Client: The target is a putative modified peptide from an unclassified Duganella, possibly just one domain of it: MNLPSHSSDAVNVLLDKLANDDDFRAKLLAQPAETLAGIGINAGAGDIPDLRTLPSKEVVQANRVAMQEKLGSPVAMALFLLAGTV

The starting antibody Fv is: VH: QVQLQQSGPGLVKPSQTLSLTCGISGDSVTNIFSSWNWLRQSPSRGLEWLGRTSQFNEGRNDYAVSMKSRITINPDTSRNQFSLQLNSVTPEDTAVYYCARQEFSESSPTQILFDVWGRGTLVTVSS VL: QSVLTQPPSASGTPGQRVTISCSGSSSNIGRYYVNWYQQVPGKPPKLLIYYNNNRASGVSDRFSGSKSGTSASLAISGLQSEDEADYYCEAWDSSLRAYVFGGGTKLTVL

In silico complex, binder last:
């Protein structure tokens, strides 16, 4: 299986899983660096927030286009989606 | 450019509800990258953050613990504005009330900035 | 009674350097970024310095911020009469689950 060949492919995989995959969402909250690495997104451990939440599947779907337009970097997307309310 | 326009009465009697609105131009109250905040400023307590609403949390509101029992902040998507309601006011609630936007920053996605402020509304609580 | 402690006043003459301190705790400044706001009388606060030491758009390089431990400092070099204002520090506080501000420092330019 090939890893995504483009950053937009990794962003699409992330958003698809956040919109549809409860197991991935739980793993992402518990083990964010490892879970992101599994889909080709390498965020430094020091960048990952201590207080983490995820938007609901409904919020991800409703705002997918806006997120993709604003946050072209897979790392920036992942950190935004994990930031929560702080 | 983003601008915030505040409105609401400047005089409220004790035990009544303080009600203010903040209109948004140049951005949307549903912008997932922004949060919409109320703060106040008085000589005795200085600047205080009261709470916010954001689309990120599906409109779930974050309120300062000290205010949580009396405060409501609601978005209004049809008018592109958001409101503050503070119940059971006393003279200690007299302050200049500000609305403010926090914007997501790619350089620090875990901490966001109060980058746009309304002009302020003096609200006096007096008989 | 402010969670973050600032001197209530500071002063300097034109051309001098002035610093304004902001003292907090491990639940706020010791863990989270510090922002600074300038407030001219009769106007709302304006973002001046963010994330400890970054200048907001349009802010002169005469303004600088720093942080060490649980304290932060705003420095203004080449003091000018238009710098006369109130200055506030701000940080998130995890214990209070709120943004907390300093009591403000009134800067007078003599």
């Amino acid at each position: 299986m090939n890893l995504p060949s483009h950053s937009s492919d990794a962003v699409n995989v992330l958003l698809d899983k956040l919109a549809n995959d409860d197991d991935f969402r739980a793993k992402l909250l518990a083990q964010p660096a490892e879970t992101l690495a599994g889909i080709g997104i390498n965020a430094g451990a020091g960048d990952i927030p201590d207080l983490r939440t995820l938007p609901s599947k409904e919020v991800v779907q409703a705002n997918r286009v806006a997120m993709q337009e604003k946050l072209g970097s897979p790392v920036a997307m992942a950190l935004f989606l994990l930031a929560g309310t702080v | 450019q983003v601008q915030l326009q505040q409105s609401g009465p400047g005089l409220v009697k004790p035990s009544q509800t303080l009600s203010l609105t903040c209109g948004i131009s140049g951005d949307s109250v549903t912008n997932i990258f922004s949060s919409w905040n109320w703060l106040r400023q008085s000589p005795s307590r200085g600047l205080e953050w009261l709470g916010r609403t954001s689309q990120f949390n599906e409109g779930r509101n974050d309120y300062a613990v000290s205010m949580k029992s009396r405060i409501t902040i609601n978005p209004d998507t049809s008018r592109n504005q958001f409101s503050l309601q503070l119940n059971s006011v006393t003279p200690e609630d007299t302050a200049v009330y500000y609305c403010a936007r926090q914007e997501f920053s790619e350089s620090s996605p875990t901490q966001i900035l109060f980058d746009v402020w309304g002009r302020g509304t003096l609200v006096t609580v007096s008989s | 009674q402010s969670v973050l402690t600032q001197p209530p006043s500071a002063s300097g003459t034109p051309g001098q350097r002035v610093t304004i301190s902001c003292s907090g705790s491990s639940s706020n400044i010791g863990r989270y970024y510090v922002n600074w706001y300038q407030q001219v009388p009769g106007k709302p606060p304006k973002l001046l310095i963010y994330y400890n030491n970054n200048r907001a758009s349009g802010v002169s390089d005469r303004f600088s911020g720093s942080k060490s431990g649980t304290s932060a400092s705003l420095a203004i070099s080449g003091l000018q009469s238009e710098d006369e204002a109130d200055y506030y520090c701000e940080a998130w506080d995890s214990s209070l689950r709120a943004y907390v501000f300093g009591g403000g420092t009134k800067l007078t330019v003599l």

Consultant: All structures and shifts in binding discussed here are a model's predictions rather than measurements.

Client: Numbering sequentially along each chain, with H: for heavy and L: for light, what do H:F56T and H:N57D do in CDR-H2?

Consultant: They give a predicted loss. H:F56 lies against the target's P55, F80, L81 and G84, while H:N57 grazes its T85. The variant has no reliable placement. Threonine may be too small and polar for that patch, but the aspartate could also contribute.

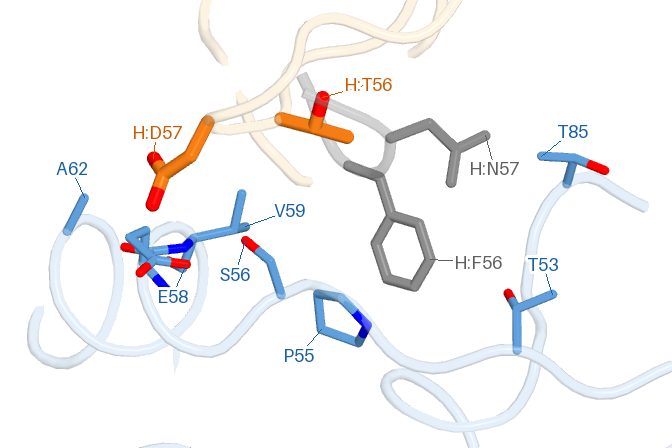
H:F56T and H:N57D overlaid on the earlier pose near target P55, V59 and T85, with old side chains gray, new ones orange and target residues blue. These views use one predicted model apiece and draw its polar contacts as dashes; the discussion ignores those that don't recur across predictions.

Client: What about H:F33N with H:E58Y?

Consultant: The predicted loss is large. H:F33, in CDR-H1, nestles among the target's A66, M67, K70, L71 and F80; H:E58, in CDR-H2, hydrogen bonds to target S56 and touches V59. The variant cannot be placed with confidence. Asparagine seems ill suited to the ring's greasy surroundings, though neither change is isolated.

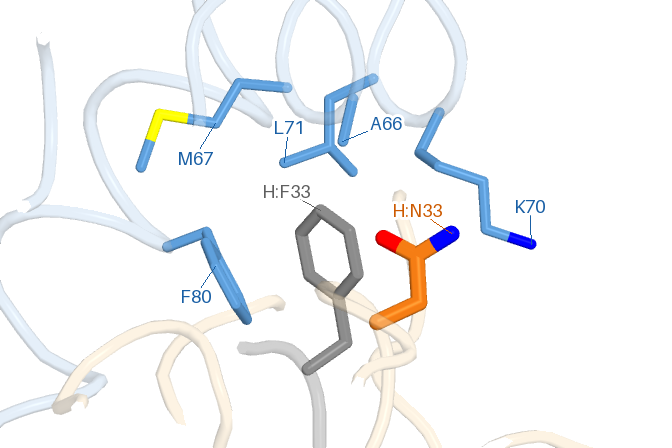
H:F33N beside target M67, L71 and F80.

Client: And H:F33Y with H:T110H?

Consultant: This pair is far less likely to bind, by the model, and has no dependable pose. Tyrosine may bring a hydroxyl into that nonpolar patch, or histidine may crowd CDR-H3, where H:T110 skims the target's D47, A83 and V86.

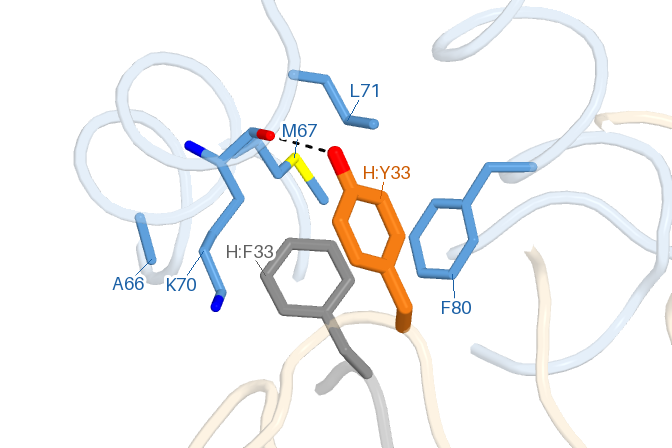
H:F33Y beside target A66, M67 and F80.

Client: How do H:N57H and H:F104W fare?

Consultant: They bring a predicted gain and become the current lead. In CDR-H3, H:W104 keeps phenylalanine's contacts with target L71 and F80 and adds K70 and A76, although H:E106 leaves L71. H:H57 trades a light touch on target T85 for T53 and A83. The broader ring plausibly covers more surface, but the credit belongs to the pair.

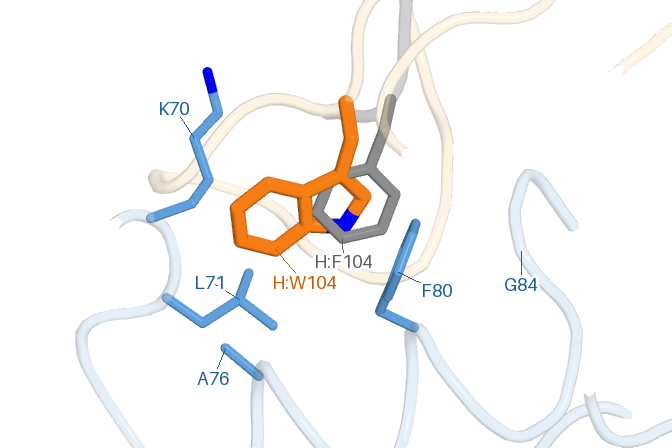
H:F104W with target K70, L71, A76 and F80.

Client: What does H:R60S do?

Consultant: Predicted binding is about the same, so the lead stands. This CDR-H2 arginine only brushes the target's T53, and serine makes no lasting contact, suggesting a peripheral position.

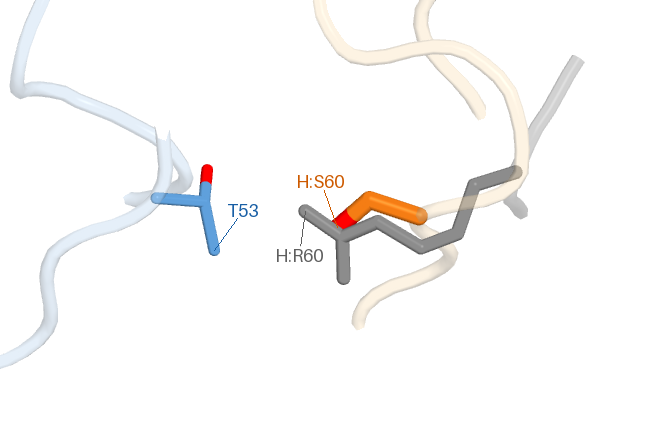
H:R60S near target T53.

Client: And H:P109A in CDR-H3?

Consultant: The model sees little difference, and the lead stays. Proline touches target A76 and L79, alanine only A76. The pose shifts, with H:W104 picking up L79 and H:F56 reaching V59 and M67, which may compensate.

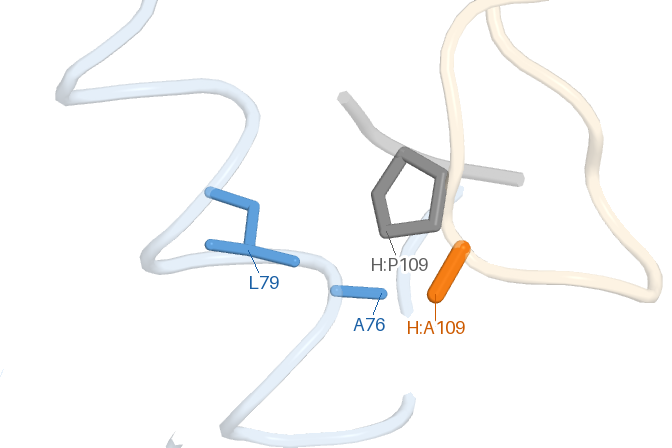
H:P109A near target A76 and L79.

Client: What comes of H:F56W?

Consultant: It is less likely to bind than the current lead, by the model. Tryptophan keeps the target's P55, F80 and L81, drops G84 and adds V59 and M67. The wider reach does not explain a loss; perhaps the bulk fits awkwardly.

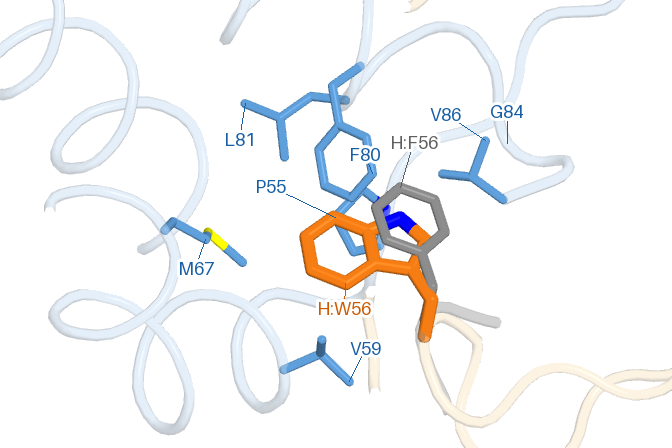
H:F56W among target P55, V59, M67, F80 and L81.

Client: How about L:R97V in CDR-L3?

Consultant: The prediction hardly moves, so arginine stays. Its contact with target L51 disappears while L:R31 finds target D50, so the L51 contact looks replaceable.

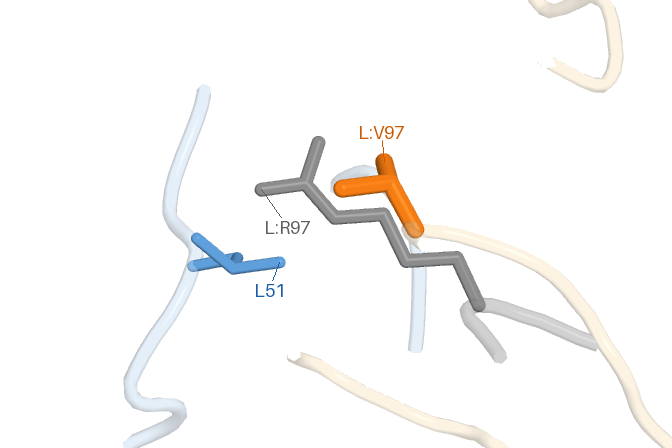
L:R97V near target L51.

Client: And H:F56L?

Consultant: That is a predicted gain, and it is carried forward. Leucine holds the target's P55 and F80 while releasing L81 and G84, and H:T110 settles against A83. A compact hydrophobic side chain may fit here more comfortably than a ring.

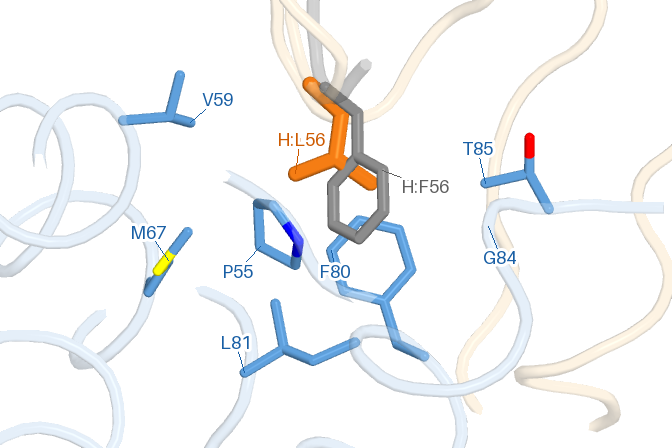
H:F56L with target P55, F80, L81 and G84.

Client: What happens with H:L56M and L:Y99G?

Consultant: A predicted loss follows. Methionine adds target M67 and L81 to leucine's contacts, but glycine removes the CDR-L3 ring resting on target V86, and H:T110 loses L79. Either the longer side chain or the missing ring could be responsible.

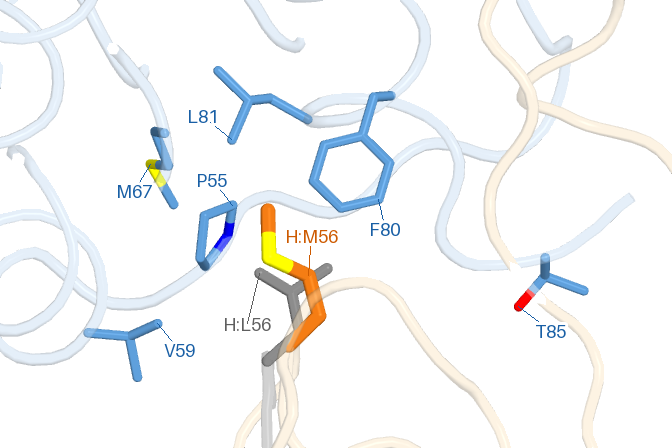
H:L56M among target P55, M67, F80 and L81.

Client: What of H:E106G and H:I112S, both in CDR-H3?

Consultant: Together they are more likely to bind, by the model, and become the current lead. Glutamate rested on target A76; glycine lightly skirts K70 through S73 as well as A76. Serine retains isoleucine's contact with target T85 and backbone bond to V86, and adds a hydrogen bond to T85. H:H57 also bonds to the target's T53 backbone, while H:F33 and H:W104 leave L71. A more flexible loop and the added bonds may both help.

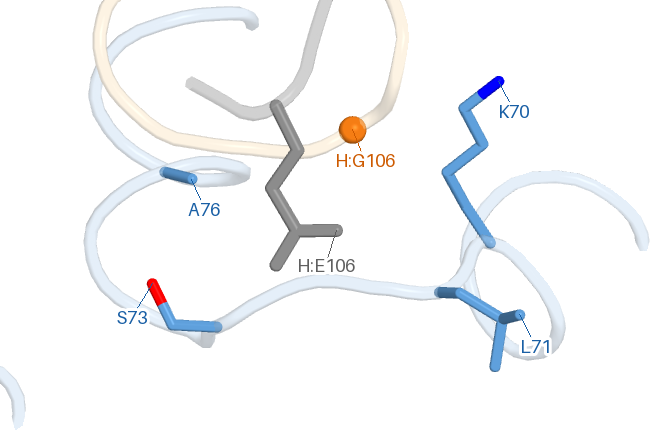
H:E106G near target K70, L71, S73 and A76.

Client: And H:S105F with H:G106I?

Consultant: The model predicts a loss. Serine grazed the target's K70 and L71, whereas phenylalanine finds no steady partner. Isoleucine meets target K70, A76, M77 and F80, but H:H57 loses its T53 bond and its contacts with L54 and P55. Bulk in this loop may unseat CDR-H2.

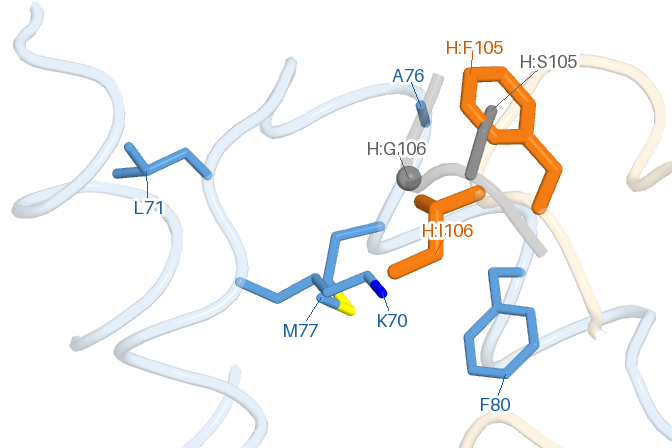
H:G106I and H:S105F near target K70, A76, M77 and F80.

Client: What does H:S108E do in that loop?

Consultant: It comes out about level in the prediction and is not kept. Serine grazes target A76; glutamate lies against V75 and A76 but nears the negatively charged D47. Contact and repulsion may cancel.

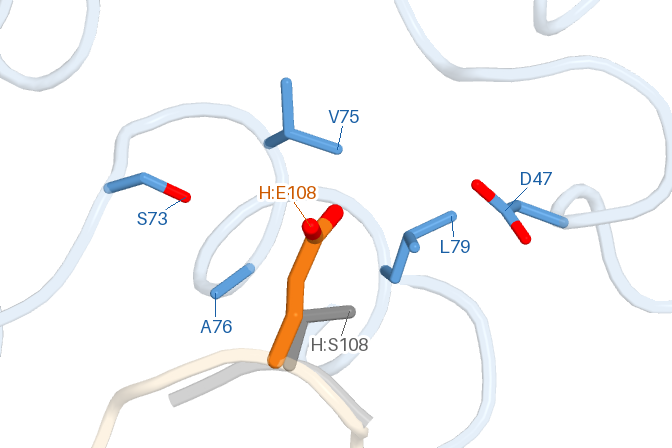
H:S108E near target D47, V75 and A76.

Client: How does H:S35F in CDR-H1 fare?

Consultant: It earns a predicted gain and joins the lead. Serine had no stable contact, while the ring reaches the target's F80 and G84, probably filling unused nonpolar space. H:E58 also moves away from target S56 and from the like charge of target E58.

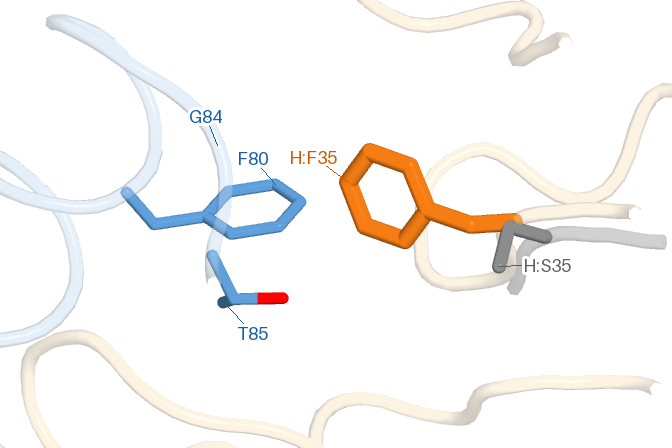
H:S35F with target F80, G84 and T85.

Client: And H:W104Y?

Consultant: By the model, it is far less likely to bind. Tryptophan makes a backbone hydrogen bond to target K70 and spans K70, A76, M77, F80 and T85. Tyrosine keeps only F80, the pose shifts, and H:R52 and H:H57 lose their bonds to the target's backbone. The larger, less polar ring appears to anchor this arrangement.

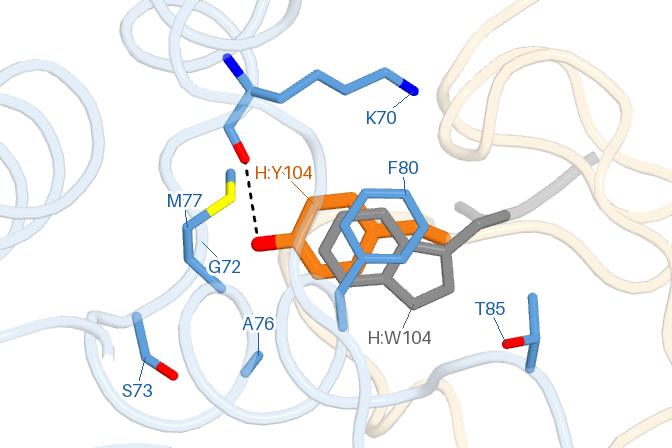
H:W104Y among target K70, A76, M77, F80 and T85.

Client: What about H:R52L with H:W104F?

Consultant: This round gives a large predicted loss. Phenylalanine keeps tryptophan's contacts except target T85. Leucine, in CDR-H2, cannot make arginine's hydrogen bond to the T85 backbone, and H:Q111 and H:S112 lose their contact and backbone bond, respectively, with target V86. A looser hold on the target's tail may be the cause, despite new bonds elsewhere, but the two changes cannot be separated.

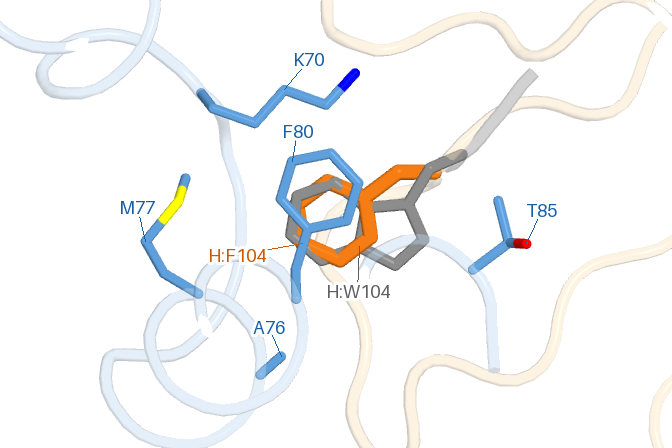
H:W104F among target K70, M77, F80 and T85.

Client: And H:T110K?

Consultant: The result is a predicted loss. Threonine touches target L79 and pairs backbone to backbone with V86; lysine merely grazes G46 and D47. The salt bridge from H:E103 to target K70 goes too, as does the H:H57 bond to T53. The long, charged side chain may pull the loop out of place.

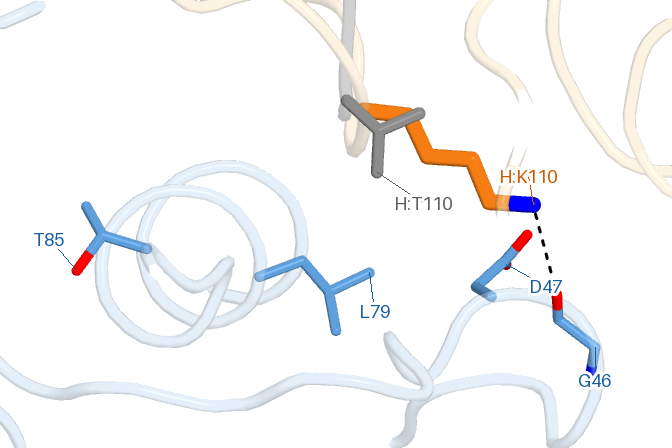
H:T110K near target G46, D47 and L79.

Client: What do H:R52W and L:R97S do?

Consultant: They leave the design less likely to bind, by the model. Neither new residue holds the target, so the T85 backbone bond and the L51 contact are gone. Since L:R97V made little difference earlier, H:R52W is the likelier cause, though that is an inference.

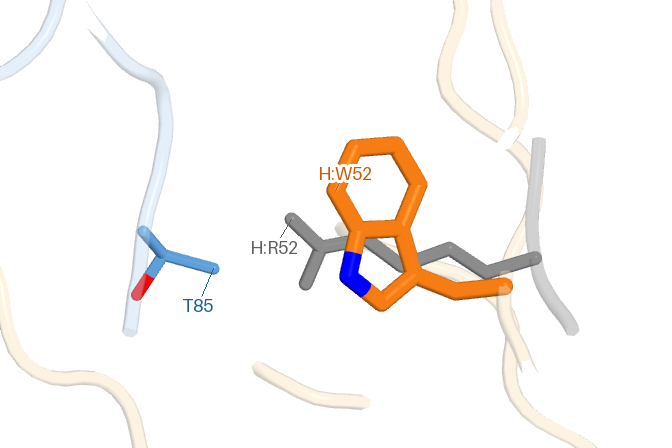
H:R52W near target T85.

Client: Which design is best overall?

Consultant: The current lead, a large predicted gain over the start with a confidently modelled interface. It carries H:S35F, H:F56L, H:N57H, H:F104W, H:E106G and H:I112S: VH: QVQLQQSGPGLVKPSQTLSLTCGISGDSVTNIFSFWNWLRQSPSRGLEWLGRTSQLHEGRNDYAVSMKSRITINPDTSRNQFSLQLNSVTPEDTAVYYCARQEWSGSSPTQSLFDVWGRGTLVTVSS VL: QSVLTQPPSASGTPGQRVTISCSGSSSNIGRYYVNWYQQVPGKPPKLLIYYNNNRASGVSDRFSGSKSGTSASLAISGLQSEDEADYYCEAWDSSLRAYVFGGGTKLTVL

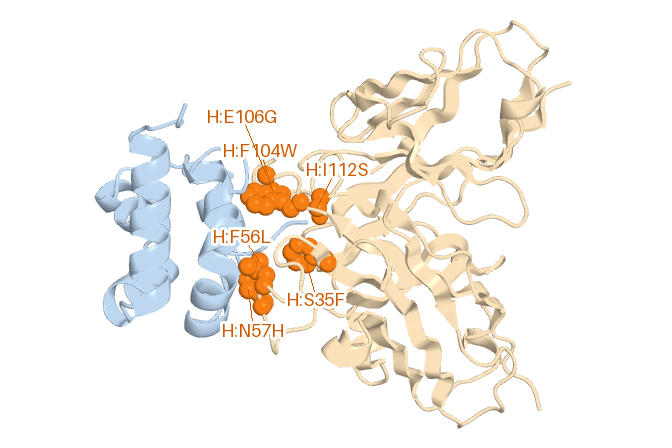
The final complex, with the target pale blue, the binder pale orange and side chains that differ from the start as orange spheres.

Client: So what does this target want from a binder?

Consultant: The predictions favor hydrophobic cover around the target's F80: phenylalanines at H:33 and H:35, tryptophan at H:104 and a compact leucine at H:56. They also favor holding the target's T85 and V86 through hydrogen bonds from H:R52, H:T110 and H:S112, with the aromatic L:Y32, L:W92 and L:Y99 against V86. H:H57 bonds to target T53, H:E103 pairs with K70, and glycine suits H:106, though its gain is shared with H:S112.

The predictions disfavor tryptophan at H:56, tyrosine at H:104 and lysine at H:110. On weaker evidence from paired changes, they also argue against polar groups at H:33, bulk at H:105 and H:106, and replacing H:R52. The substitutions tried singly at H:60, H:108, H:109 and L:97 make little predicted difference.